The starting design was a helical minibinder of 93 residues, modelled against a ParE-like toxin domain-containing protein from Enterobacterales. The structures and binding effects described here may be plausible, but all were computed and none was measured.

Target sequence: MSGKLTEMMPSLHVPATTPLSLRRKAQHQVRCYQRGERNYVRLKERGTGYLKINVGLFWRLLSRDDGQSWELMLHERYNNEIRK

Starting binder sequence: SLELERRVNELVNMFIEWKFDGTVPEADLAAALGLSSVAELRAWYKRNRGQLKDPLRKAKAALNSGDSAAHDKYNELYIARLASIIRTLLRQQ

Folding the sequences together gives this model.
Amino acid sequence: MSGKLTEMMPSLHVPATTPLSLRRKAQHQVRCYQRGERNYVRLKERGTGYLKINVGLFWRLLSRDDGQSWELMLHERYNNEIRK
Amino acid sequence: SLELERRVNELVNMFIEWKFDGTVPEADLAAALGLSSVAELRAWYKRNRGQLKDPLRKAKAALNSGDSAAHDKYNELYIARLASIIRTLLRQQ
């Protein structure tokens, strides 16, 4: 069900089947970002809002709007998304 | 120290981006690790990759089987081992 997302909070969307421990880790990372921690990287120097946070080895949080909202996805889908 | 651990964590993330995402050039990772060349990076990785192979294989298997507890365990083990080899490298400089 890769196309279905559950909104965990106004700023974080995760796939509906995401295990609780992974959802909690993703929430923690978004909260770290929101309080000003530098847990992210900016992907390109085009002035876009694209930011990335790693969640373990295989999961990525992607923001397309300069940190206002985040989507959790596997690194393979993330790699496809950032090449569009 | 806190500053060393912050740097180790940054390099762990950069390594993961290099290995799994292909978004970090080898030369940039080598420079970030304080290595003088891509050849030194490759030699360093070859010397240390044996510590990383087993937890990676088990983390992938757990991911594929939906075993989230095992997935968390082997993710954390991989990251801890990667942090350890990076910390050792930085202290040698």
């Amino acid at each position: 069900m890769s196309g279905k997302l559950t909104e965990m909070m106004p700023s974080l969307h995760v796939p509906a089947t995401t295990p609780l421990s992974l959802r909690r880790k993703a929430q923690h990372q978004v909260r770290c970002y929101q309080r000003g921690e530098r847990n992210y990287v900016r992907l390109k120097e085009r002035g876009t809002g694209y930011l990335k946070i790693n969640v373990g080895l295989f999961w990525r949080l992607l923001s397309r709007d300069d940190g206002q909202s985040w989507e959790l996805m596997l690194h393979e889908r993330y790699n496809n998304e950032i090449r569009k | 120290s806190l500053e060393l651990e912050r740097r180790v964590n940054e390099l762990v993330n950069m390594f993961i981006e290099w290995k799994f995402d292909g978004t970090v050039p080898e030369a940039d990772l080598a420079a970030a690790l304080g290595l003088s060349s891509v050849a030194e990076l490759r030699a360093w990785y070859k010397r240390n990759r044996g510590q990383l192979k087993d937890p990676l294989r088990k983390a992938k298997a757990a991911l594929n089987s939906g075993d989230s507890a095992a997935h968390d365990k082997y993710n954390e083990l991989y990251i801890a081992r990667l942090a350890s080899i990076i910390r050792t490298l930085l202290r040698q400089q």

Binder helices 1, 3 and 4 gathered around a target loop bearing two hydrophobic residues, L57 and F58. The binder's I16, F20, N75, Y78 and I79 surrounded the leucine, while its L56, A59, K60, L63 and H71 lay against the phenylalanine. Salt bridges flanked this core, joining binder E17 to target K52, binder D21 to target R60, and binder D72 and E76 to target K25.

Each variant was built on, and compared with, the best design so far, called the template. The starting design was the first template.

## Variant 1: E17S

Variant E17S had far lower predicted affinity for the target than the template. In binder helix 1, E17 had formed a salt bridge with target K52 and a hydrogen bond with target N54, both strand residues. Serine is shorter and uncharged, so this template may have depended on that pairing. The variant could not be placed reliably, which left its contacts unknown.

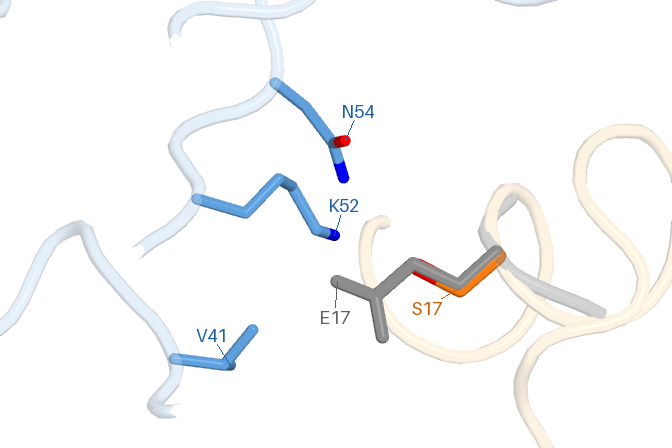
E17S laid onto the template's pose near target V41, K52 and N54, with the old side chain gray, the new one orange and target residues blue. Throughout, dashed lines are the polar contacts of just the one model drawn; some don't hold up in repeat predictions, and the text doesn't count them.

## Variant 2: D21S/K73R

Binding after D21S/K73R was predicted to be weaker. Binder D21, in helix 1, had paired with target R60 and rested against target Y78 and N79. The variant sat differently, its serine only grazing target P19. Binder position 73, in helix 4, made no consistent contact as lysine or arginine. The lost salt bridge was a likely cause, although the mutations were not separated.

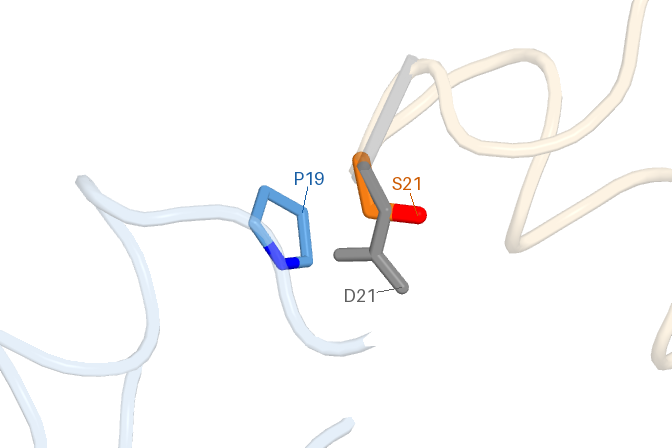
D21S near target P19, with the old binder laid onto the new pose.

## Variant 3: K73S/Y78F

For K73S/Y78F, the computed verdict on binding was strongly unfavorable. In binder helix 4, Y78 had leaned on target L57, whereas K73 had no regular partner on the target. The mutations removed a charge and a hydroxyl group but preserved the aromatic ring. No dependable pose emerged, and the old contacts did not explain so large a loss.

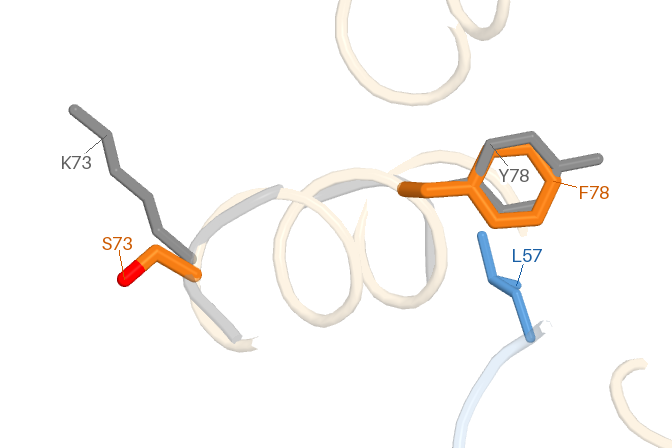
K73S/Y78F laid onto the template's pose, with target L57.

## Variant 4: F20M/D21N

Variant F20M/D21N had lower modelled affinity than the template. Binder F20 had covered target L57 and H75, with backbone hydrogen bonds to H75 and N79; methionine met target F58 instead. Binder N21 hydrogen-bonded to target N79 but lacked the charge for a salt bridge to R60. Binder I79 also lost target L57. Either mutation, or both, could have been responsible.

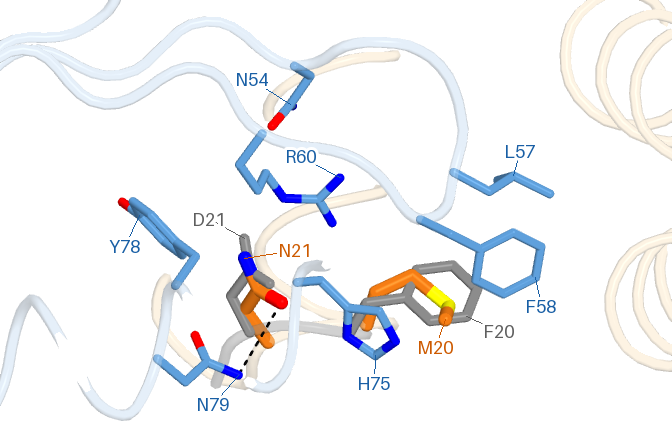
F20M/D21N among target L57, F58, R60, H75 and N79.

## Variant 5: D21E

Binding after D21E was expected to be much weaker. Glutamate kept the charge that binder D21 had offered target R60 and added just one methylene group, yet no reliable pose was found. Charge alone was apparently insufficient: the site beside target R60, Y78 and N79 seemed to select for side-chain length as well.

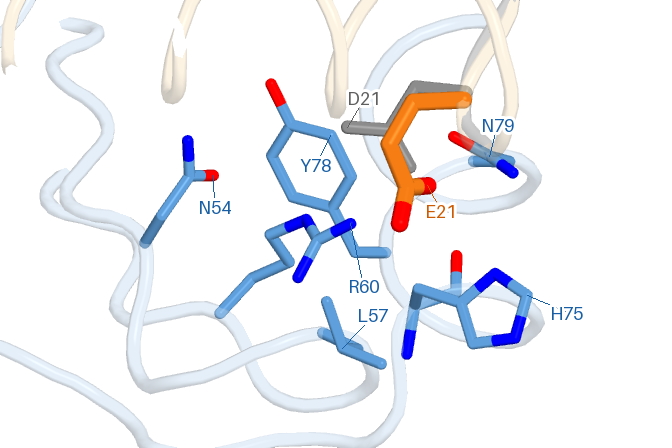
D21E laid onto the template's pose near target R60, H75, Y78 and N79.

## Variant 6: D72I/N75D

For D72I/N75D, the predicted effect on binding was strongly favorable. In binder helix 4, D72 had made a hydrogen bond to target S21 and a salt bridge to K25. Isoleucine packed against both instead, a reminder that lysine offers a hydrocarbon stem as well as a charge. Binder D75 preserved asparagine's packing and backbone hydrogen bond with target L57, and added contact with G56.

Elsewhere, hydrogen bonds appeared from binder N13 to target N54 and from binder H71 to target W59, suggesting a better overall fit. Neither mutation could be credited alone, and both passed into the new template.

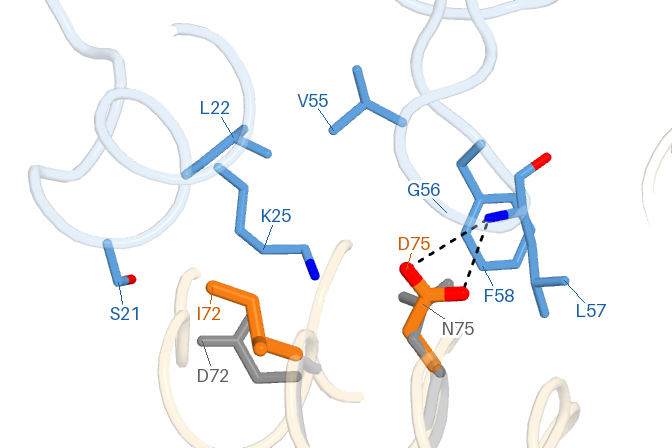
D72I/N75D with target S21, K25, G56 and L57.

## Variant 7: K60L

Variant K60L fell far below the new template in predicted affinity. In binder helix 3, K60 had lain against target F58, whereas leucine found no lasting contact. The hydrogen bonds from binder N13 and H71 vanished, as did the packing of binder D21 against target N79. Lysine's long, flexible chain probably reached the ring in a way that branched leucine could not.

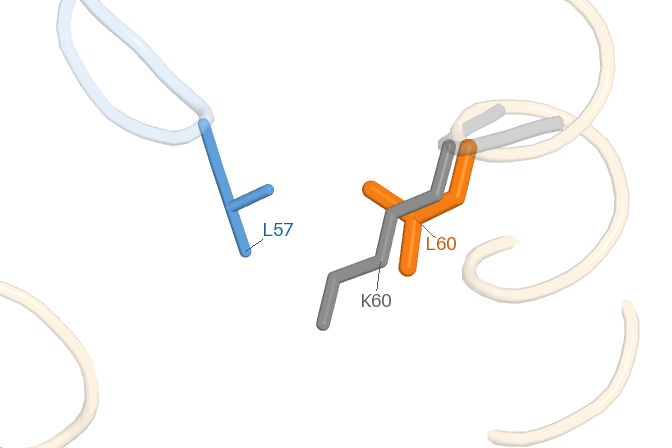
K60L with target L57, the old binder laid onto the new pose.

## Variant 8: I72S/E76D

Computed binding after I72S/E76D was about the same. Binder position 72 traded packing against target S21 and K25 for a hydrogen bond to K25, and the shorter acid at binder position 76 kept its salt bridge to that lysine. Binder H71 lost its hydrogen bond to target W59. The lysine seemed to accept several kinds of partner, and the template was retained.

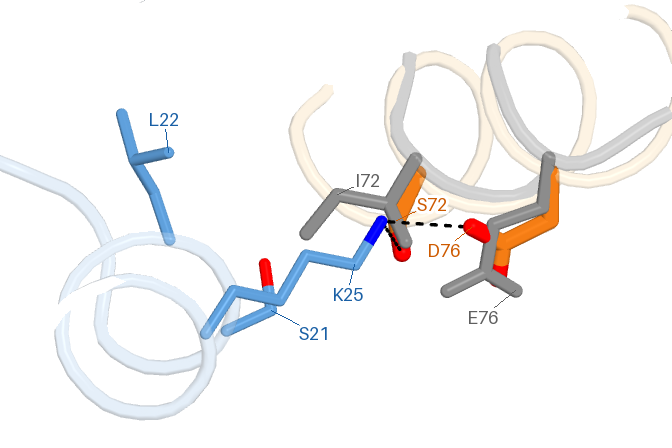
I72S/E76D beside target S21, L22 and K25.

## Variant 9: H71Y

For H71Y, the modelled verdict on binding was favorable. In binder helix 4, histidine had touched target F58 and hydrogen-bonded to W59; tyrosine packed against both. Its larger ring probably suited this aromatic patch, even though packing was lost between binder I72 and target S21, and between binder D75 and target L57. H71Y joined the template.

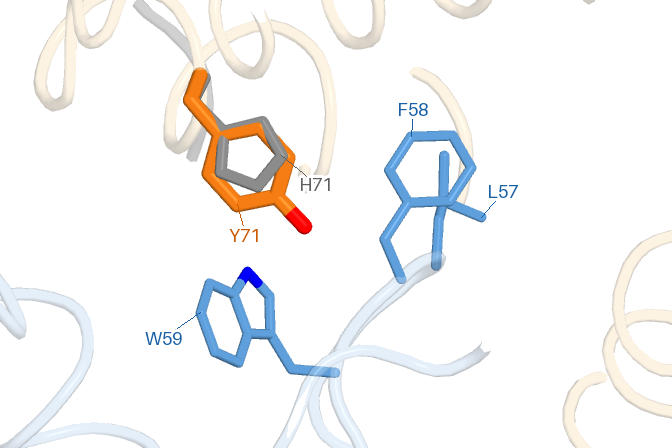
H71Y beside target L57, F58 and W59.

## Variant 10: D21G

Variant D21G had much lower computed affinity than the template. With no side chain, binder position 21 gave up its salt bridge to target R60 and its contact with N79. Binder I72 gained target L22, but binder I16 lost target L57, binder L63 lost target W59, and binder F20 lost its backbone hydrogen bond to target H75. Besides removing an anchor, flexible glycine may have loosened helix 1.

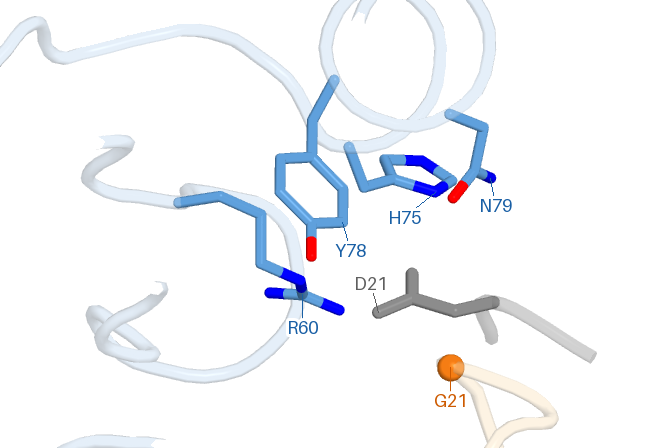
D21G with target R60, H75, Y78 and N79.

## Variant 11: T23S

Predicted binding after T23S was essentially unchanged. T23, in a binder loop, had only brushed target N79 and I82, and serine made no persistent contact. Binder D21 gained a hydrogen bond to target N79. A methyl group at the rim of the interface appeared to matter little, and the template kept threonine.

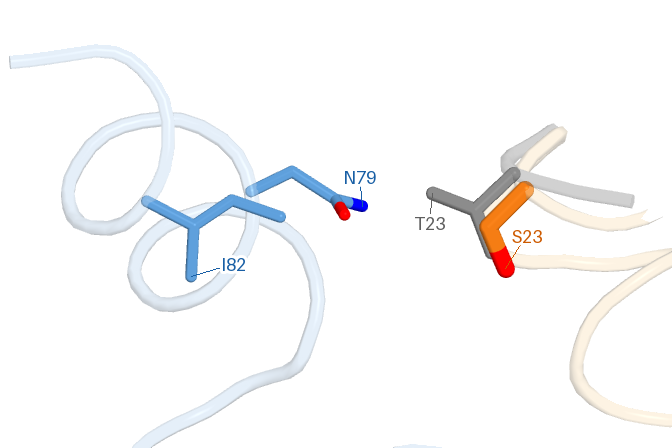
T23S near target N79 and I82.

## Variant 12: I16L/Y71I

For I16L/Y71I, the predicted verdict on binding was strongly unfavorable. Binder I16, in helix 1, had packed against target L57, but leucine merely skimmed it and nearby residues. Isoleucine at binder position 71 lost tyrosine's hold on target F58 and W59. Despite some gains elsewhere, binder F20 also left target F58, and binder L63 left target W59 and L74. Poorer hydrophobic packing was the likely cause, with each mutation's share unresolved.

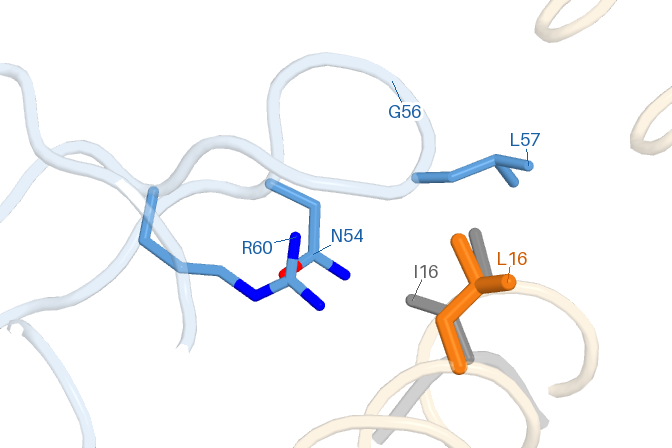
I16L with target N54, G56, L57 and R60.

## Variant 13: E17Y/L63F

Variant E17Y/L63F had far lower expected affinity than the template. Tyrosine at binder position 17 spread across target V41, K52 and N54 without a salt bridge, and binder D21 and T23 engaged the lysine instead. In binder helix 3, F63 met the same target residues as leucine had: F58, W59 and L74. Binder I79 lost target L57. The bulk of either new ring may have disturbed the fit.

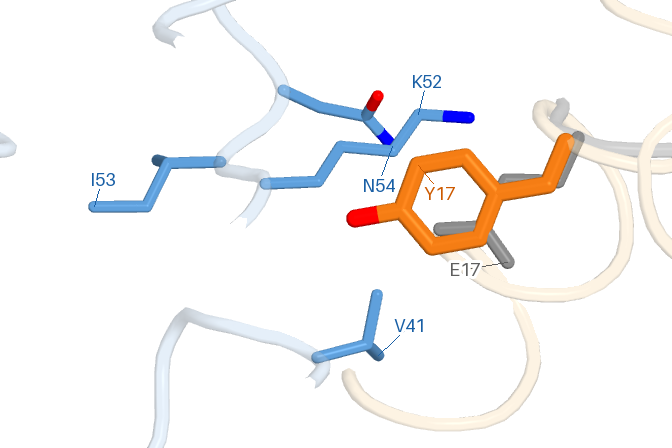
E17Y with target V41, K52, I53 and N54.

## Variant 14: E17S

Binding after E17S, now made in the template carrying H71Y/D72I/N75D, was predicted to be about the same. Serine hydrogen-bonded to target K52 and N54, while binder D21 took over the salt bridge to K52. Against target L57, binder I16 lost contact and binder L56 gained it.

The mutation was not kept, but its contrast with variant 1 showed how much an outcome can depend on background. A better-seated helix 4 may have held the binder in place while helix 1 found substitute contacts.

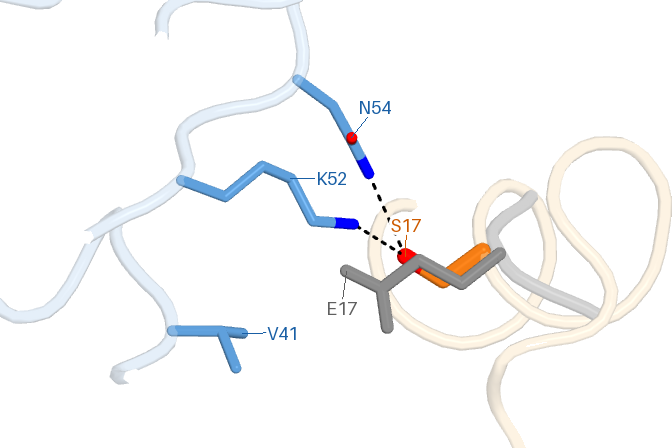
E17S with target V41, K52 and N54.

## Variant 15: Y78E

For Y78E, the computed verdict on binding was neutral. Glutamate at binder position 78 rested on target L57 as tyrosine had, presumably through its methylene groups, and binder D75 regained packing against the same leucine. An aromatic ring therefore seemed dispensable here, at least in this background. The template kept tyrosine.

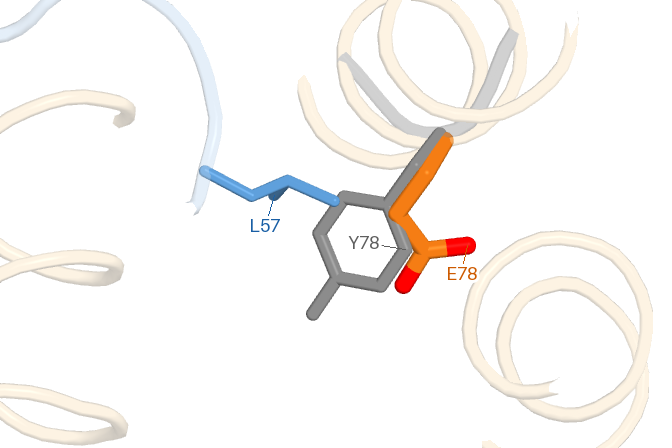
Y78E beside target L57.

## Variant 16: I16H

Variant I16H had lower predicted affinity than the template. Histidine still touched target L57, and binder N13 and L56 gained packing contacts. However, binder L63 lost target W59 and binder I79 lost target L57. A flat, polar ring probably fitted the hydrophobic core less well than isoleucine did.

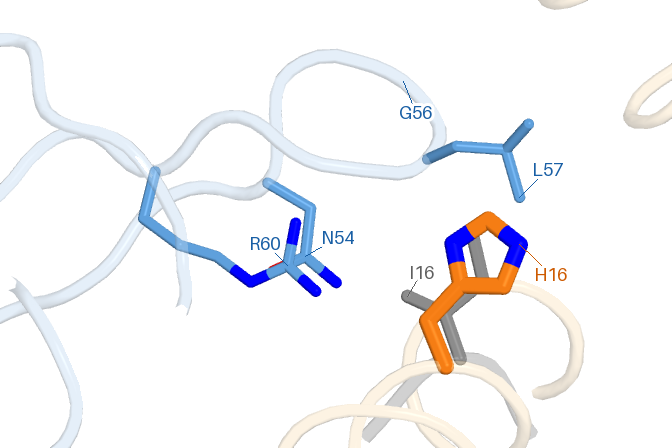
I16H with target N54, G56, L57 and R60.

## Variant 17: E17D

Modelled binding after E17D was stronger. Aspartate at binder position 17 gave up glutamate's packing against target K52, but kept the salt bridge and added a hydrogen bond to target N54. Binder D21 also gained a hydrogen bond to target N79. The shorter acid seemed better placed to serve both strand residues at once, and E17D was carried forward.

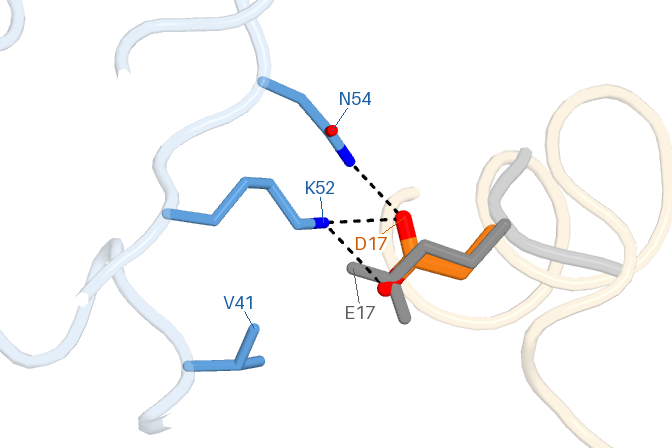
E17D with target V41, K52 and N54.

## The final design and the target's preferences

The best design overall carried E17D/H71Y/D72I/N75D and was predicted to bind far better than the starting design, with a confidently modelled interface.

Final binder sequence: SLELERRVNELVNMFIDWKFDGTVPEADLAAALGLSSVAELRAWYKRNRGQLKDPLRKAKAALNSGDSAAYIKYDELYIARLASIIRTLLRQQ

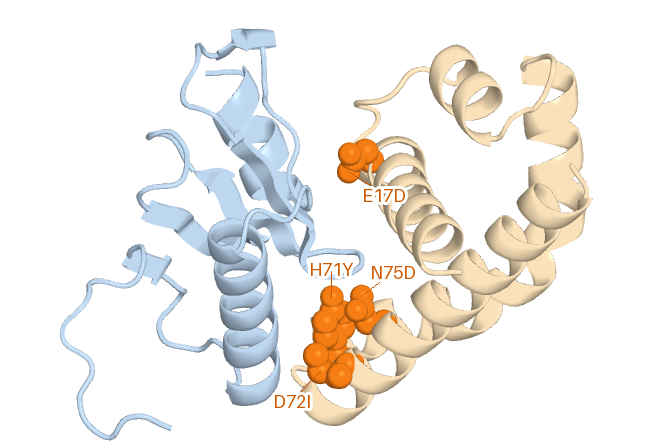
The whole final complex, with the target pale blue, the binder pale orange and the side chains that differ from the start as orange spheres.

The predictions favored close packing around target L57, F58 and W59. Binder I16, F20, Y78 and I79 enclosed the leucine, while binder L56, K60, L63 and Y71 covered the aromatic patch. Within the binder, isoleucine was preferred at 16, lysine over leucine at 60, and tyrosine over histidine at 71. Isoleucine at 72 and aspartate at 75 were favored as a pair, the first meeting target K25 and the second the backbone of the target loop.

Around this core, the predictions favored acids facing the target's basic residues: short aspartates at binder positions 17 and 21 for target K52 and R60, and apparently either acid at binder position 76 for target K25. Binder positions 23 and 78 tolerated serine and glutamate, respectively. The binder changes to avoid, by these predictions, were replacing D21, even with glutamate, placing a polar ring at 16, adding bulky rings at 17 and 63 together, and giving up contact with target F58 and W59.